The binder covers an exposed β-strand and the side of a neighbouring helix on its target, an anti-sigma factor antagonist from Micromonosporaceae. It is a 124-residue nanobody. All structures and binding outcomes here come from computational prediction, and none is a measurement.

Target sequence: MTDGRWEMSPDLESTAAELSLTVVRDGAEVRVAADGEVDMSTADSLRDCLDELLDQKPEKVVVDLAGVTFLDSSGIATLVRAYNRAINQGAGLNVVNCQANVRRVLELTGLLAVMTEGT

Starting nanobody: QVQLVESVGGLVQPGDSLRLSCAASGPGVNSYIMAWFRQVPGKEREFVSHIRGKNLFFYADSVEGRFTISRDSAKRTVYLQMNTLAPEDTAAYYCAATRRRSSDWYSPNSYDSWGQGTLVTVSS

Predicted structure:
Amino acid sequence: MTDGRWEMSPDLESTAAELSLTVVRDGAEVRVAADGEVDMSTADSLRDCLDELLDQKPEKVVVDLAGVTFLDSSGIATLVRAYNRAINQGAGLNVVNCQANVRRVLELTGLLAVMTEGT
Amino acid sequence: QVQLVESVGGLVQPGDSLRLSCAASGPGVNSYIMAWFRQVPGKEREFVSHIRGKNLFFYADSVEGRFTISRDSAKRTVYLQMNTLAPEDTAAYYCAATRRRSSDWYSPNSYDSWGQGTLVTVSS
Repeated sequence: MTDGRWEMSPDLESTAAELSLTVVRDGAEVRVAADGEVDMSTADSLRDCLDELLDQKPEKVVVDLAGVTFLDSSGIATLVRAYNRAINQGAGLNVVNCQANVRRVLELTGLLAVMTEGT
Repeated sequence: QVQLVESVGGLVQPGDSLRLSCAASGPGVNSYIMAWFRQVPGKEREFVSHIRGKNLFFYADSVEGRFTISRDSAKRTVYLQMNTLAPEDTAAYYCAATRRRSSDWYSPNSYDSWGQGTLVTVSS
């Protein structure tokens, strides 16, 4: 007879959307590479990271979206907020390496040209 | 205060890999921010890598793509996987820790606790 004990695999605990962020500083430029999905559950992590980097008063922030497989309106809002903050403090912010689906979203919202200038 | 002990380093050839570990002990050690620095004789300690929580990773430009920091909270250990080692990676490697979040994460002055260091030599 089984004792009725609930078993849970560690793999089941990691099915939620996740976002990993990798930061590299090169002088006055800071790059953040995002890997995963940017949605309502993860956008705050990206926002907090970008805010902290902008607090350091860099000349430029580069957001590398090569690993981003999904970007929704929460992610768009986060990028717009960071861009506006960068410009207001005399810095630049660019996105690079967008996958096709993310690039299309940025095009449709009118942000691609603004955020990819000089790439 | 936490205590930090690095694993034994080594002598390797260019292109080799080496993994360092840093065992941490003391009260609240799993809440500490952990980092790696390195020092070449005659120079200041140089930032290598920093990890916060599970999913936020920081690297020096010179090691990005070759080195990977990771953490096992159950073992109270932080790791530095060093791949594609080159002679310029020769240095004493130090584990560092702090409870304070700082925007100057690349500065040694942002860290309260230090290991004794371990030598990694990549032959030229």

Numbering runs sequentially along each chain and follows no antibody scheme. At the start, the binder's CDR2 lies along the target strand, with Asn55, Phe57 and Tyr59 forming backbone hydrogen bonds to target Leu21 and Val23. Binder Arg52 makes a salt bridge with Glu52 on the target helix. From CDR3, Ser103 has a backbone hydrogen bond to target Gln56, while Trp105 and Tyr106 rest against target Val23 and Arg25, respectively. Every change is made in the binder, on the running best.

Step 1, Arg52Asn/Ser103Thr, is expected to reduce affinity sharply. Asparagine is shorter than arginine and uncharged, and the salt bridge to target Glu52 dwindles to a faint contact. Thr103 also lacks the backbone hydrogen bond to target Gln56. Binder Trp105 gains contact with Gln56, which apparently does not compensate.

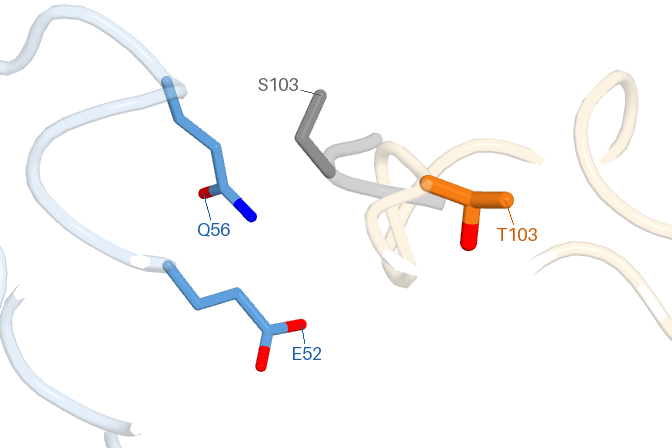
Ser103Thr beside target Glu52 and Gln56, with the old side chain gray, the new one orange and target residues blue. The close-ups each come from a single predicted structure, whose polar contacts are dashed; the text goes by what most predictions agree on, which may be fewer bonds.

In step 2, Asn55Gly/Ser103Gly, predicted binding is weaker. Gly55 keeps the backbone hydrogen bond to target Leu21 but has no side chain to lay against Leu19 and Ser20. Gly103 only grazes target Gln56. Either loss could matter, as could the flexibility that glycine adds.

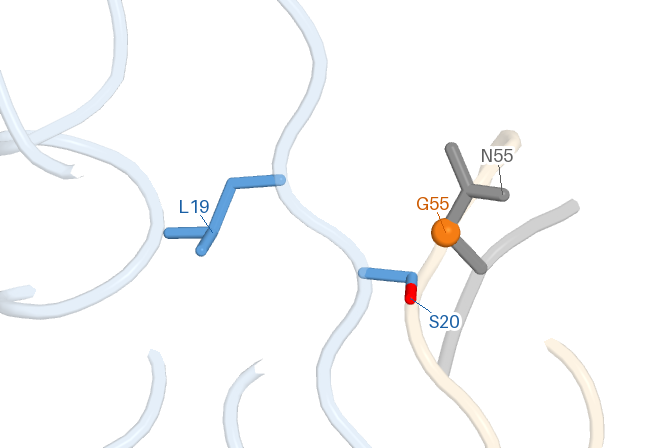
Asn55Gly with target Leu19 and Ser20.

Step 3, Gly53Trp/Phe57Leu, is predicted to be strongly deleterious, and the binder can no longer be placed reliably. Gly53 has no stable target contact, whereas Phe57 pairs its backbone with target Leu21 and Val23. A bulky tryptophan replacing glycine might distort CDR2, but its effect cannot be separated from that of the leucine.

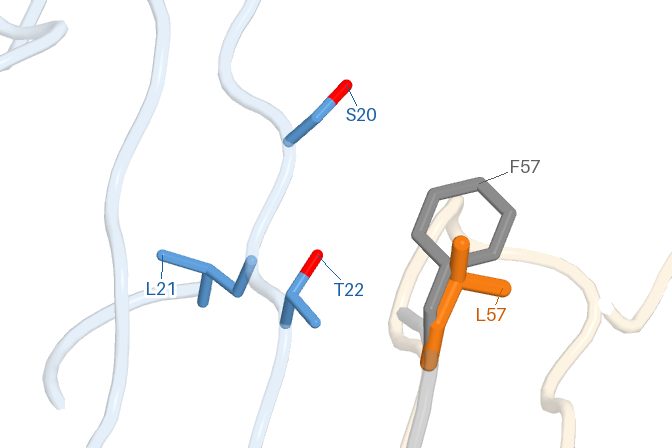
Phe57Leu with target Ser20, Leu21 and Thr22.

Step 4, Gly53Asn/Asp104Gly, is expected to enhance affinity and becomes the running best. Neither position has a lasting contact with the target before or after, so the contacts do not explain the gain. An indirect effect on loop shape or charge is possible.

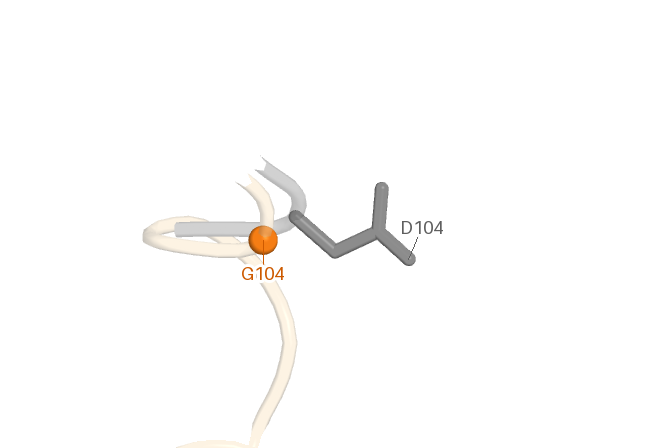
Asp104Gly, with no target residue near enough to be drawn.

With Phe58Trp/Tyr106Phe in step 5, predicted binding is much weaker, and no dependable complex emerges. In the running best, Phe58 sits against target Val23 and Tyr106 against target Arg25. Both replacements are aromatic, but tryptophan may be too large for the space by Val23, and phenylalanine lacks tyrosine's hydroxyl. Either could be responsible.

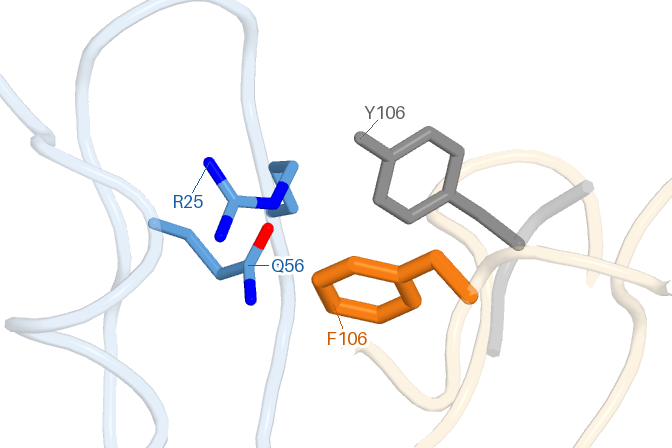
Tyr106Phe with target Arg25 and Gln56.

Step 6, Asn55Ala/Phe57Tyr, is expected to hurt badly. Ala55 touches target Ser20 but gives up the asparagine's hydrogen bond to it and its contact with Leu19. Both positions retain their backbone bonds to the target strand, yet the binder shifts. Strand pairing alone therefore seems insufficient to fix its position.

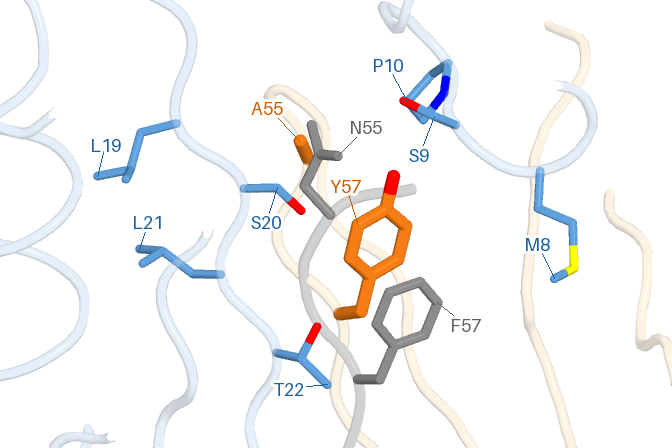
Phe57Tyr and Asn55Ala with target Leu19 through Thr22 and the nearby Met8, Ser9 and Pro10.

Step 7 is Arg52Asn alone, which is expected to reduce affinity greatly. The binder's placement becomes uncertain once the arginine that bridges to target Glu52 is gone. This isolates one change from step 1 and shows that it suffices for a large predicted loss. The likely reason is that the glutamate needs a long, positively charged partner.

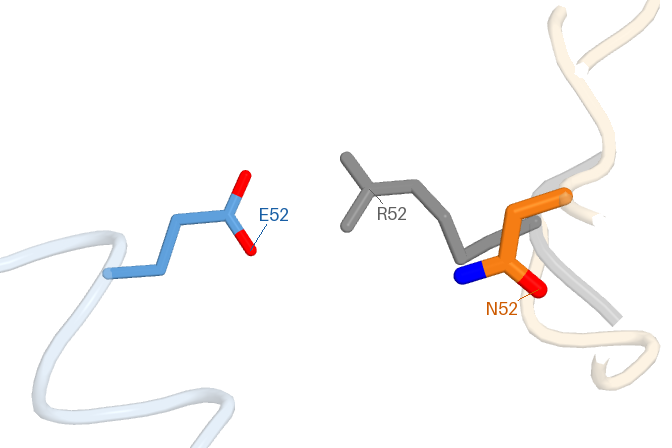
Arg52Asn with target Glu52, the variant laid onto the earlier design's pose.

Ser103Lys, in step 8, is predicted to be roughly neutral and is not carried forward. Lysine preserves the backbone hydrogen bond to target Gln56 and adds a salt bridge to target Asp55, while binder Asn55 loses its hydrogen bond to target Ser20. The new ion pair may be worth little because both charged groups must shed water and the lysine must give up mobility.

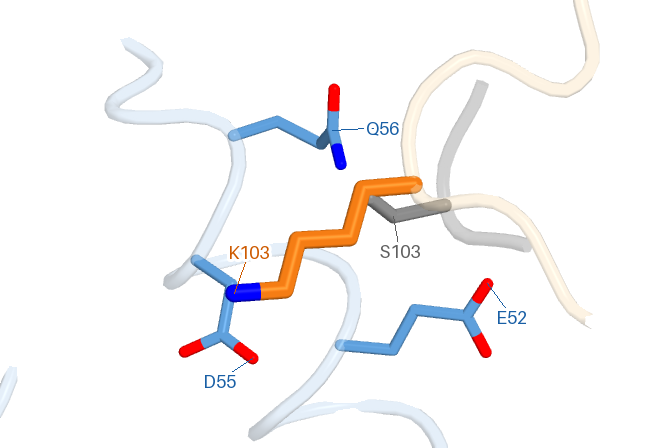
Ser103Lys with target Glu52, Asp55 and Gln56.

Step 9, Arg52Tyr/Tyr106Phe, is predicted to be highly deleterious and leaves no trustworthy binding arrangement. Tyrosine has length and can donate a hydrogen bond, but it offers target Glu52 no positive charge. Since losing the arginine could account for the result, little can be concluded about Phe106 beside target Arg25.

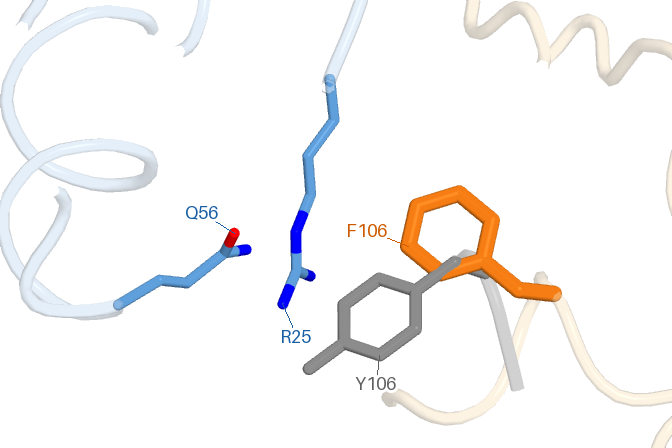
Tyr106Phe shown with target Arg25 and Gln56.

For step 10, Phe57Asp/Tyr59Glu, predicted binding is far weaker, with the binder's position unresolved. The original residues both pair with the target strand, and Tyr59 also lies against target Thr22. Aspartate suits β-strands poorly, and the two acids bring negative charge toward an already acidic target. Either effect could undo the pairing.

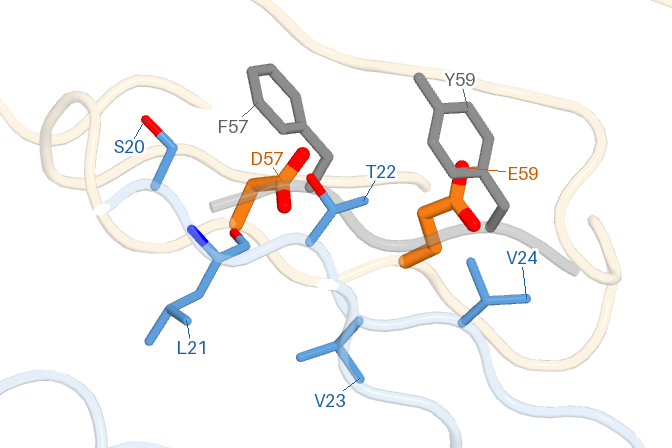
Phe57Asp and Tyr59Glu along target Ser20 through Val24.

Step 11, Leu56Ile/Ser103Ile, is expected to hurt considerably. Ile56 still meets target Leu21 and also reaches Cys49, but Ile103 loses the backbone hydrogen bond to target Gln56. Binder Asn55 trades its contact with target Leu19 and its bond to Ser20 for a hydrogen bond to the Leu19 backbone. Isoleucine branches close to the main chain, which may disturb either loop.

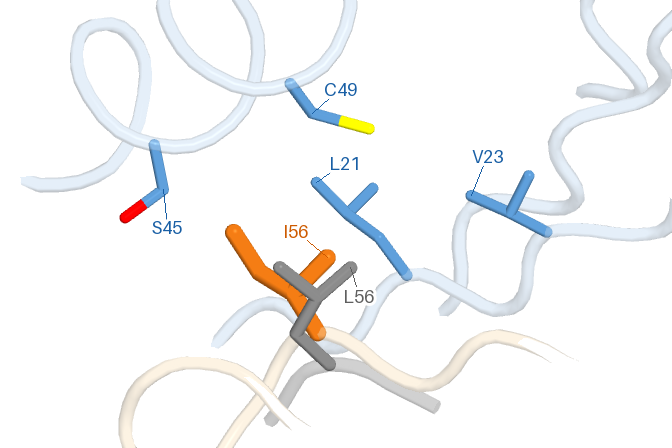
Leu56Ile with target Leu21, Val23, Ser45 and Cys49.

Step 12, Ser107Asp, is predicted to be beneficial and joins the running best. Neither serine nor aspartate holds a contact with the target, but the adjacent binder Tyr106 now leans on target Gln56 and hydrogen-bonds to it. The aspartate may act by adjusting how CDR3 sits. Binder Asn55 loses its hydrogen bond to target Ser20, which suggests that bond is dispensable.

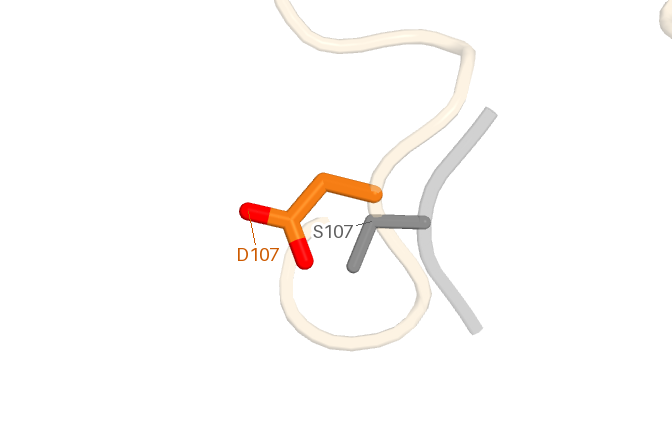
Ser107Asp, with no target residue within drawing range.

Ile33Pro/Arg101Tyr, in step 13, is expected to help, and both changes are carried forward. Arg101 has no stable target contact, whereas Tyr101 lies against target Glu52 and hydrogen-bonds to it, joining binder Arg52 at that residue. Position 33 in CDR1 stays off the target. The tyrosine offers the visible explanation, but proline could contribute by stiffening the binder, and neither is tried alone.

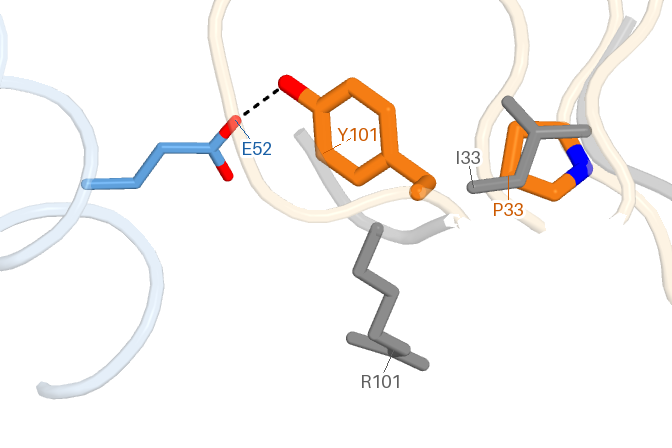
Arg101Tyr and Ile33Pro with target Glu52.

In step 14, Leu56Tyr/Tyr101Trp is expected to reduce affinity. Tyr56 keeps the contact with target Leu21, extends to Cys49 and hydrogen-bonds to Glu52, and binder Asn55 regains its bond to target Ser20. Trp101, however, only brushes Glu52. The tryptophan may fit the glutamate less well than tyrosine does, or Tyr56 may crowd the space between strand and helix.

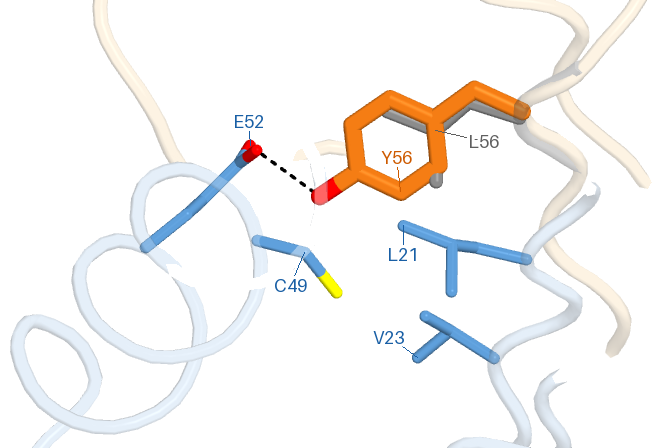
Leu56Tyr with target Leu21, Val23, Cys49 and Glu52.

Step 15, Phe57Ala/Phe58Leu, makes predicted binding much weaker, and no reliable placement is found. Both rings are removed from the middle of the paired segment, where Phe58 covers target Val23. Alanine can form the same backbone bonds as Phe57 in principle, so the loss may reflect poorer hydrophobic filling or a less stable binder strand.

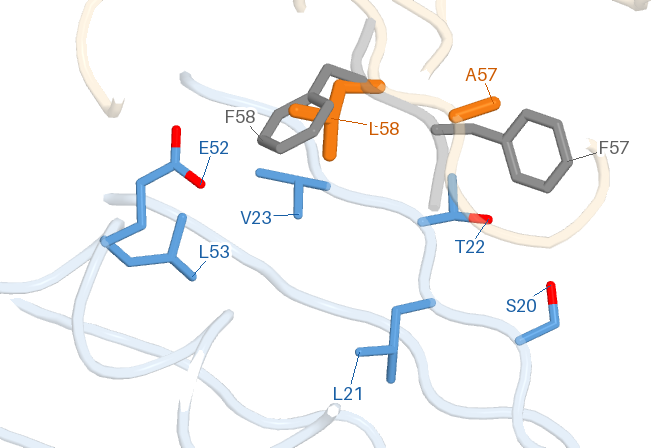
Phe57Ala and Phe58Leu with target Ser20 through Val23, Glu52 and Leu53, the variant laid onto the earlier design's pose.

Step 16, Asn55Gly/Gly104Phe, is predicted to be severely deleterious. Gly55 keeps its backbone bond to target Leu21 but loses Leu19. Phe104 presses against target Gln56, which the glycine only skims, and CDR3 rearranges. Binder Ser103 gains hydrogen bonds to target Asp55 and Gln56, but Trp105 leaves target Leu53 and Gln56 for Val23, and Tyr106 loses its bond to Gln56. The new ring may displace better contacts than it supplies, although Gly55 could share the cost.

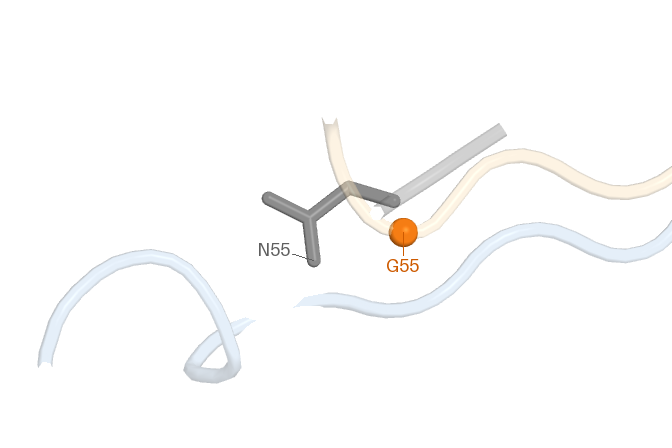
Asn55Gly, with the old binder laid onto the new pose and no target residue close enough to be drawn.

Lys54Leu/Phe57Leu, in step 17, is expected to hurt. Leu54 loses the lysine's marginal contact with target Glu18, along with a charge that complements it. Leu57 maintains the backbone bonds to target Leu21 and Val23. Binder Tyr59 even extends the pairing to target Arg25, and Asn55 bonds to target Ser20, so the contacts explain the decline poorly. Leucine at position 57 is at least compatible with strand pairing, which casts suspicion on Trp53 in step 3.

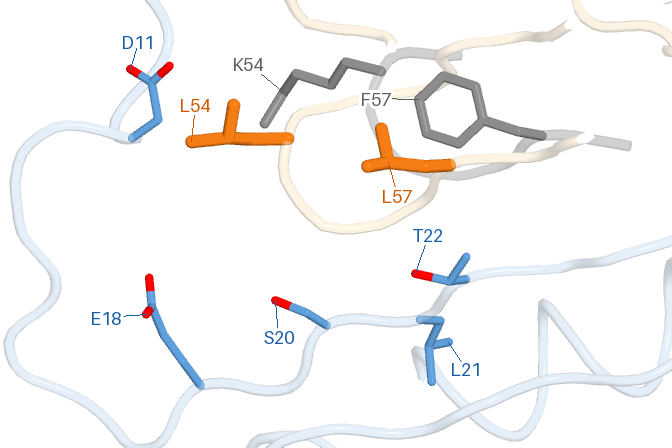
Phe57Leu and Lys54Leu with target Asp11, Glu18, Ser20, Leu21 and Thr22.

Step 18, Arg52Gln/Tyr106Phe, is expected to reduce affinity drastically. Neutral Gln52 has no lasting contact with the target, so the salt bridge to target Glu52 disappears. Phe106 stays against target Arg25 but, without a hydroxyl, loses its hold on Gln56. Binder Asp61 and Trp105 also let go of target Val24 and Arg25, respectively. The missing charge is a likely cause, with the missing hydroxyl perhaps adding to it.

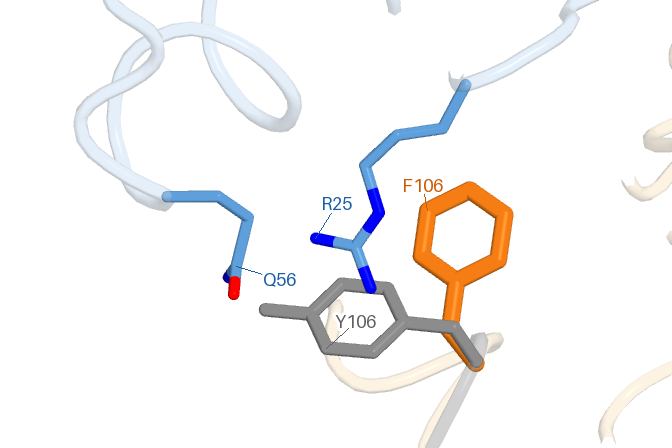
Tyr106Phe near target Arg25 and Gln56.

The best design overall is the one from step 13, carrying Ile33Pro/Gly53Asn/Arg101Tyr/Asp104Gly/Ser107Asp. Its predicted binding is far stronger than that of the starting nanobody, and its interface is modelled with confidence.

Final nanobody: QVQLVESVGGLVQPGDSLRLSCAASGPGVNSYPMAWFRQVPGKEREFVSHIRNKNLFFYADSVEGRFTISRDSAKRTVYLQMNTLAPEDTAAYYCAATRRYSSGWYDPNSYDSWGQGTLVTVSS

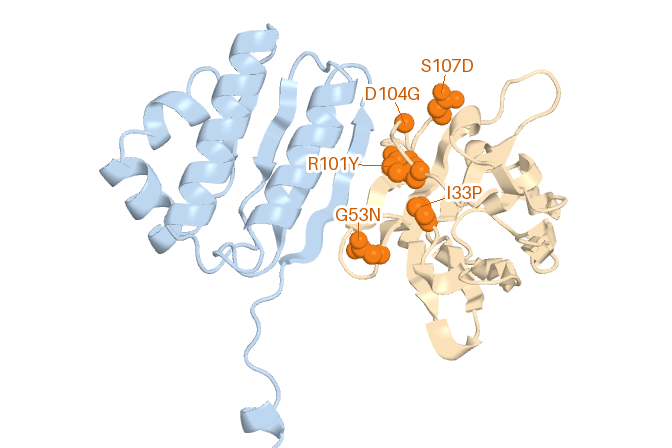
The whole final complex, with the target pale blue, the binder pale orange and the side chains that differ from the start as orange spheres.

Along the target strand, the predictions favor a CDR2 that pairs backbone to backbone with Leu21 and Val23. The preferred binder side chains are Asn55 against target Leu19, hydrophobic Leu56 against Leu21, and aromatic residues at 57 to 59, with Phe58 on Val23 and Tyr59 on Thr22. These positions are only changed in pairs, so their individual preferences remain tentative. Framework Asp61 and Glu64 cover target Val24, and Asp61 bridges to target Arg31 despite lying near the like-charged Asp26.

On the helix, the clearest predicted requirement is binder Arg52 opposite target Glu52, with Tyr101 alongside as a hydrogen-bonding ring. Binder Trp105 supplies a broad aromatic surface across target Arg25, Glu52, Leu53 and Gln56, and Tyr106 spans Arg25 and Gln56 with a hydrogen bond to the latter. Gly104 and Asp107 belong to the favored CDR3 while making little or no contact themselves.

The predictions argue most firmly against a neutral residue at binder position 52. They also caution against acids in the paired strand, shrinking Asn55, and bulky rings at 53 or 104. Extra contacts are not enough in themselves, since the favored designs keep the strand pairing and the Arg52 salt bridge intact while CDR3 settles against the helix.